Shaping a minibinder for an Acinetobacter N-acetyltransferase

Our target is a GNAT family N-acetyltransferase from Acinetobacter: MNSLNVFLLSISDAENTFNYLQDDELYLYILDVKYENIQQLRNRYQSLIDGSHNPNEEWMNWIIYSDFHKNYPIGTIQATVLKNEKKAYVGYVIYKKYWNQGYGYSALQWLENFLKEKDNVQYLEGYVAVS

We start from this 66-residue minibinder: MKTLELLKIKVPLKNSAETLSDAIKKYAGEKATFQLYNSIQKEYAKEVAKKRGIEELKIIEIEVEE

The binder's first strand pairs with the target strand around L124 to V128, and its first helix leans on target Y105, L108 and E112. Its middle segment crosses the target's sheet near Y92 and Y127, while its third helix meets the target loop from I30 to Y35. All structures and outcomes here are computed predictions, untested by experiment. Each candidate mutates the parent, the best binder so far, and is compared with it.

We begin with K8→H + V11→Q + Y27→I, a predicted loss. On the binder's first strand, K8 trades its salt bridge with target E125 for a hydrogen bond and packing, which may be the cost. Position 11 keeps its backbone pairing, and binder position 27 has no steady contact either way.

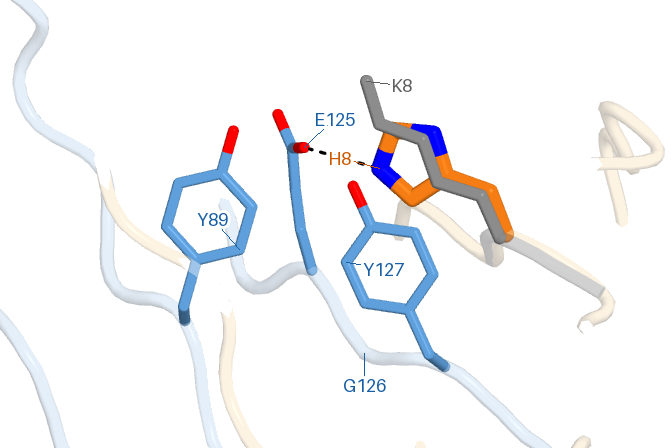
K8→H near target E125 and Y127, with the old side chain gray, the new one orange and target residues blue. In every panel, a dashed line is a polar contact in that particular model; the text follows the consensus of the predictions, so the two can differ.

L13→Y + I54→K + L57→M is predicted to be harmless, but the parent stays. In the binder's loop, tyrosine keeps most of leucine's contacts, including target L115, K116 and L124, so the site seems to accept a ring. The other mutations loosen contact with target L31.

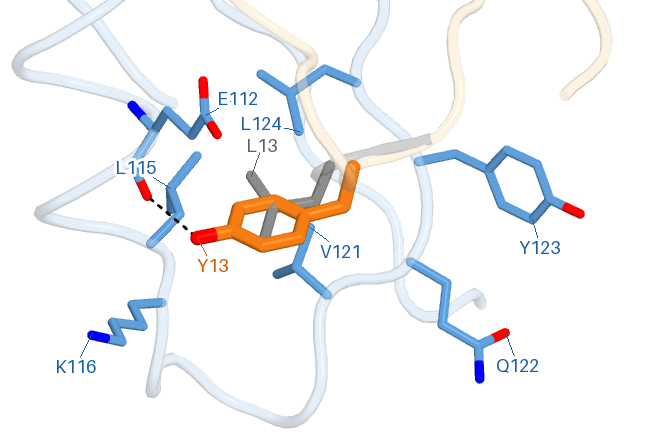
L13→Y among target E112, L115, K116 and L124.

With L20→E + A28→G, we get a large predicted loss. Binder L20 rests against target L108 and L124, whereas glutamate hardly reaches them, and glycine gives up most of the contact with target V128. A charge probably suits this greasy patch poorly, and glycine may also loosen the first helix.

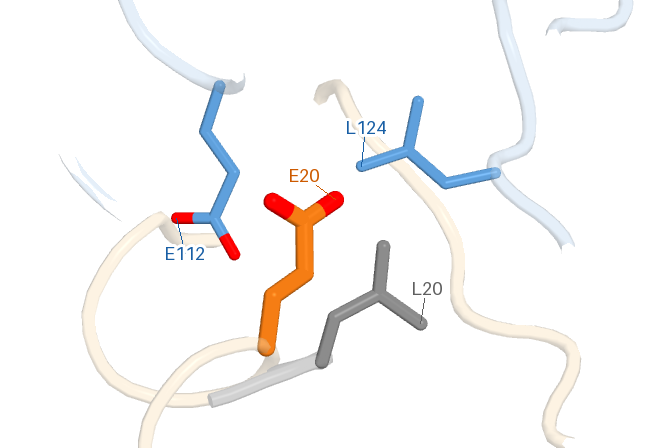
L20→E near target E112 and L124, with the old binder laid onto the new pose.

I9→T + E30→N + R52→A is predicted to be harmful. Threonine preserves the strand pairing, and binder position 30 remains marginal. The likeliest cause is in the third helix, where R52 hydrogen-bonds to the backbone of target Y27, I30 and D32. Alanine has no side-chain donors to do that.

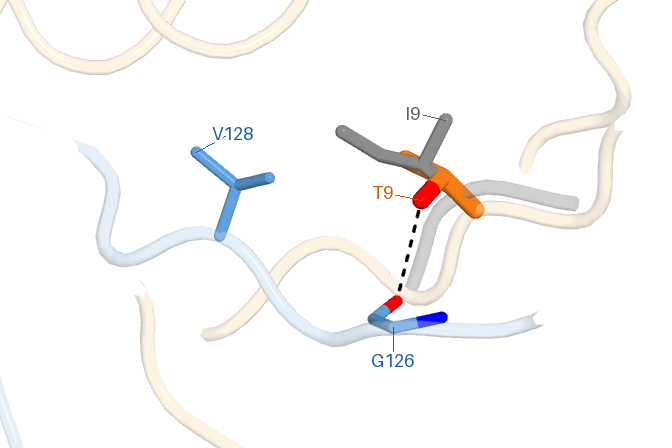
I9→T beside target G126 and V128.

Next, P12→I + S16→H + S21→M brings a large predicted loss. Isoleucine settles against target Y123, histidine reaches target Q122, and methionine stays on target Y105. Yet binder L13 loses its packing with target E112 and L115, so the added bulk may disturb the loop.

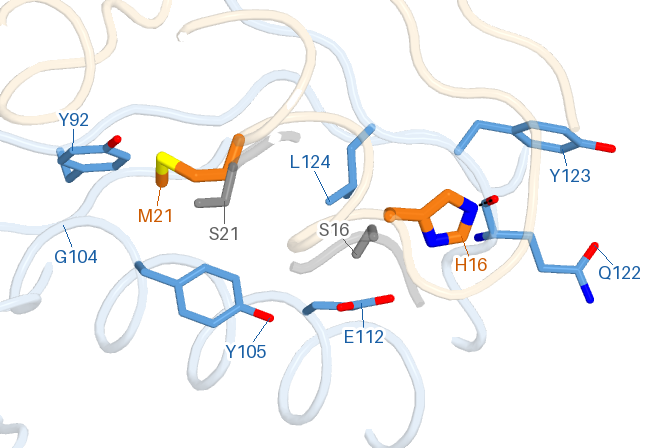
S16→H and S21→M with target Y105, E112, Q122 and L124.

K31→E + F34→N, in the second helix, gives a predicted gain. Glutamate hydrogen-bonds to target Y29, despite the like charge of target E25 nearby. Position 34 leaves target Y92 and Y127, and as asparagine it hydrogen-bonds to target N100 and pairs with the backbone of target I94.

Notice how the neighbours move: binder L36 takes over the place of F34, and binder Y37 that of Q35. This shift may be the benefit, though we cannot credit either mutation alone. Both go into the new parent.

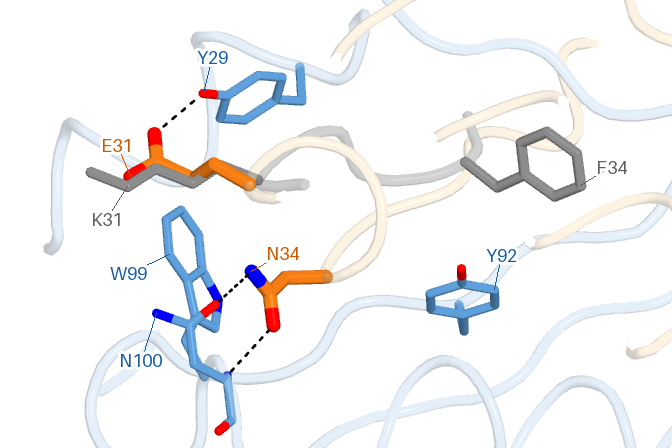
K31→E and F34→N with target Y29, Y92, W99 and N100, with the old binder laid onto the new pose.

V11→L + Q35→V + Q41→M comes out as a predicted loss. Leucine adds packing on target L124, but valine drops the hydrogen bond from binder Q35 to the backbone of target I94, along with contacts to target V93 and W99. Methionine lets go of target W59. Either glutamine could matter.

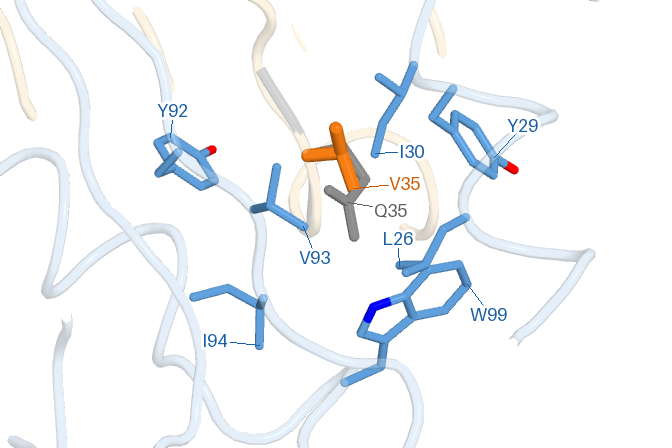
Q35→V among target Y29, I30, V93, I94 and W99.

For L13→I + Y44→R, the prediction is essentially unchanged, and we keep the parent. Isoleucine holds much of the same hydrophobic patch. In the third helix, arginine forms a salt bridge with target D32 but approaches the positive charge of target R44, so the effects may cancel.

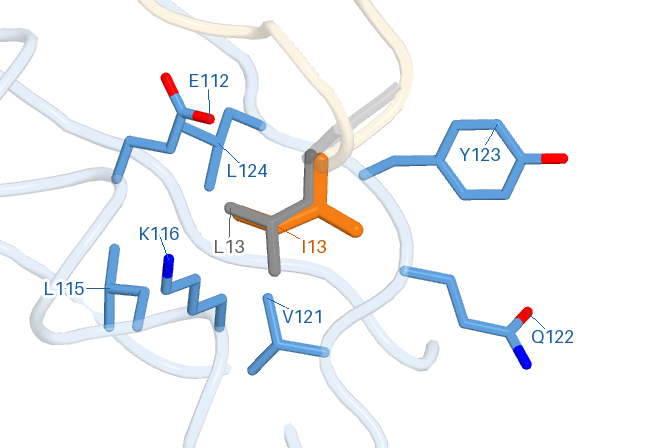
L13→I among target L115, K116, Q122 and L124.

P12→L + V48→W is predicted to be harmful. Leucine adds contact with target Y123. Binder V48 fits against target L31, D32 and V33, while tryptophan lies on target L28, Y29 and I30 instead, perhaps because it is too big for the original spot.

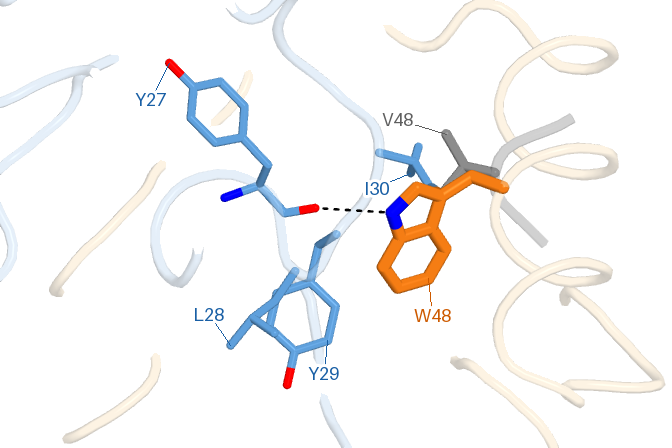
V48→W near target Y27 to I30, with the old binder laid onto the new pose.

K10→A + K14→H + A45→K produces a large predicted loss. In the parent, K10 lies against target Y123 and E125, and the other two only graze the target. The candidate cannot be placed with confidence, so its contacts offer no explanation.

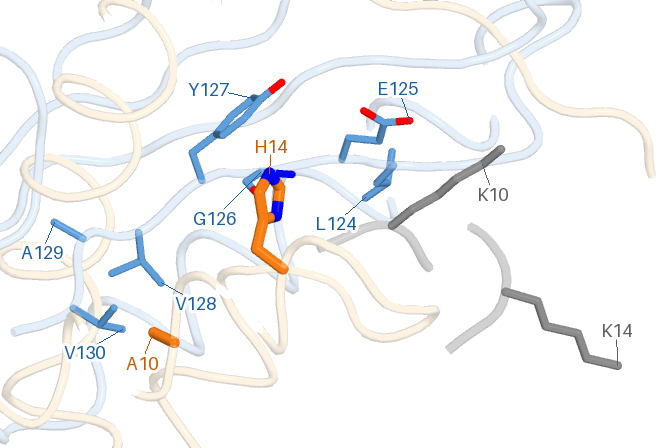
K10→A and K14→H with target L124 to V130, with the candidate laid onto the parent's pose.

A17→V + A32→V is a predicted loss. Both helical positions gain packing, on target E112 and V128 respectively. However, the hydrogen bonds from binder N15 to target E112 and from binder E31 to target Y29 disappear, which may outweigh it.

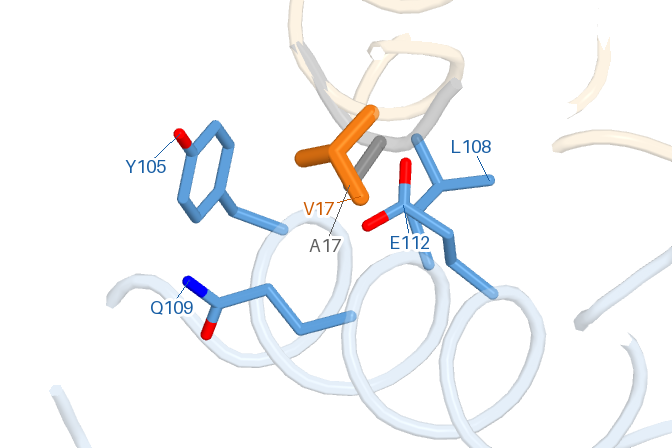
A17→V against target Y105, L108, Q109 and E112.

L36→V + V48→A + I59→N is predicted to be harmful. In the second strand, the shorter valine keeps the backbone bond to target Y92 but no longer reaches target V90, G91 or Y127. Positions 48 and 59 keep their partners, although binder Y44 loses its hydrogen bonds. An underfilled site at 36 is one plausible cause.

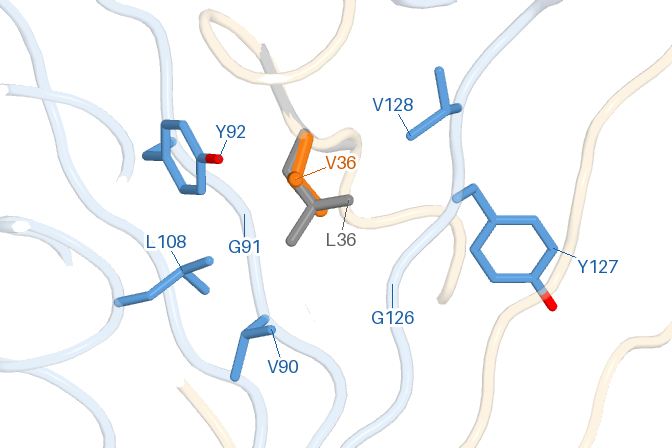
L36→V among target V90, G91, Y92, G126 and Y127.

L6→M + Y37→H + I40→S is predicted to be helpful. Methionine extends the first strand's packing to target L31 and V128. Histidine keeps tyrosine's packing and backbone pairing, though not its hydrogen bond to target L31. In the loop, where isoleucine only brushes the surface, serine hydrogen-bonds to target T80, and binder N38 gains a bond to target Q78. Better packing and polar matching may both contribute, and all three mutations carry forward.

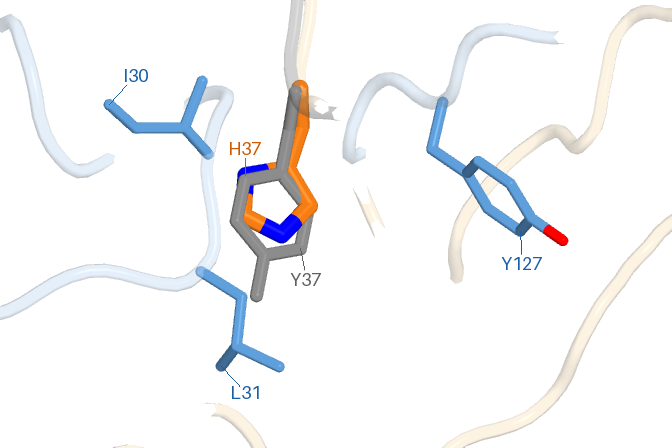
Y37→H beside target I30, L31 and Y127.

From T33→V + N34→K + N38→S comes a large predicted loss. Position 33 keeps its backbone bond, but lysine forfeits the hydrogen bonds to target I94 and N100, and serine those to target Q78 and T80. Asparagine's reach and its ability to both donate and accept may be what these sites need.

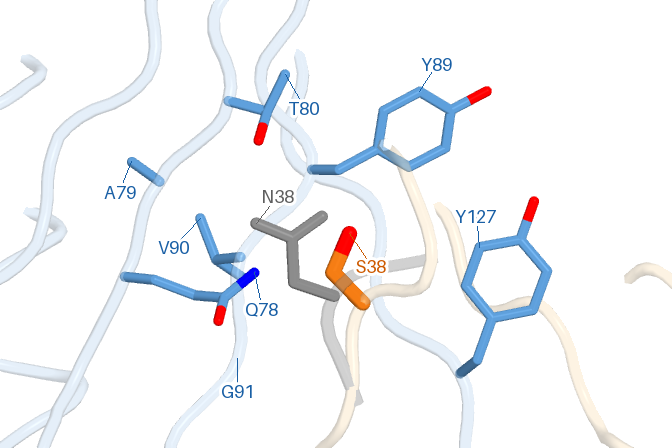
N38→S near target Q78, T80, Y89 and V90.

L36→D + A45→G is predicted to be very harmful. Aspartate abandons leucine's site around target V90 and Y92 for a salt bridge with target R44, and the pose shifts. Burying a charge in the old site is probably too costly. Glycine changes little in contact but may weaken the third helix.

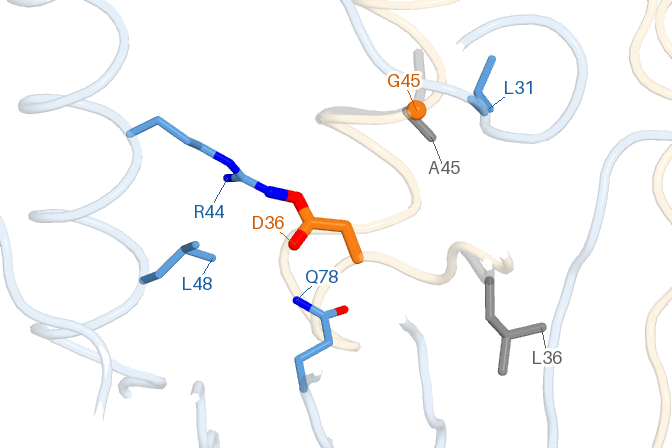
L36→D and A45→G with target L31, R44, L48 and Q78, with the old binder laid onto the new pose.

A17→V + S39→I + K51→V is predicted to be harmless, and the parent stands. Valine at 17 again adds target E112, isoleucine adds target Y89, and position 51 stays on target V33. This hints that the earlier predicted loss involving A17→V owes more to A32→V, though the parents differ.

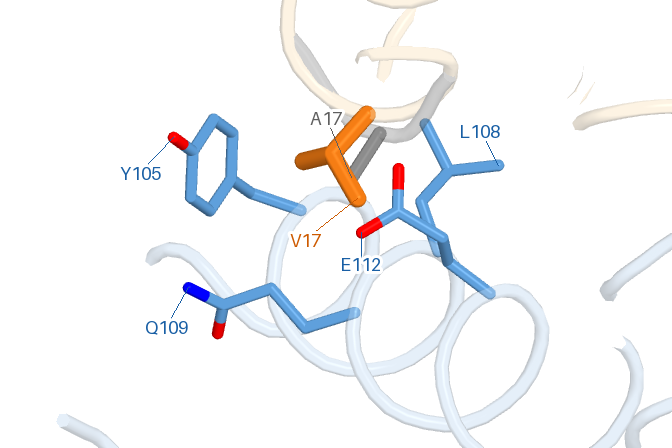
A17→V beside target Y105, L108, Q109 and E112.

The best design therefore carries L6→M + K31→E + F34→N + Y37→H + I40→S, a large predicted gain over the start, with a confidently modelled interface: MKTLEMLKIKVPLKNSAETLSDAIKKYAGEEATNQLHNSSQKEYAKEVAKKRGIEELKIIEIEVEE

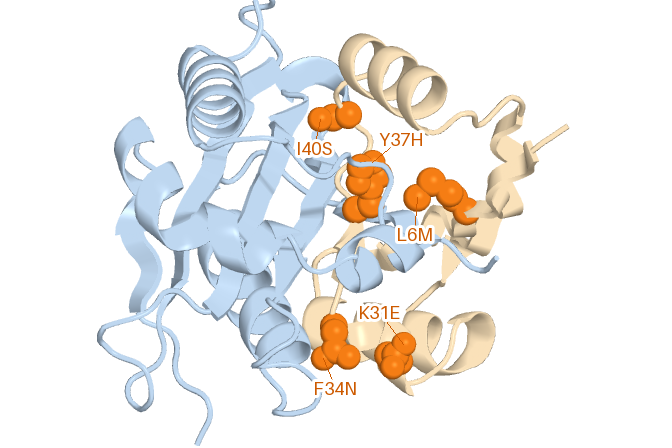
The final complex, with the target pale blue, the binder pale orange and the mutated side chains as orange spheres.

So what does this target want? The predictions favor a first strand paired with the target's backbone, with methionine at binder position 6 and lysines at 8 and 10. They favor hydrophobic side chains at binder positions 13, 20 and 36, with some freedom of shape at 13 and leucine at the other two. Around binder L36 they favor polar partners: E31, N34, Q35, N38 and S40, with a ring at 37. In the binder's third helix, a compact V48 and the hydrogen bonds of R52 hold the target loop.

Because the mutations come in groups, these preferences are inferences. They argue against acidic residues at binder positions 20 and 36, extra bulk at 16 and 48, and giving up well-placed hydrogen bonds for a little more packing.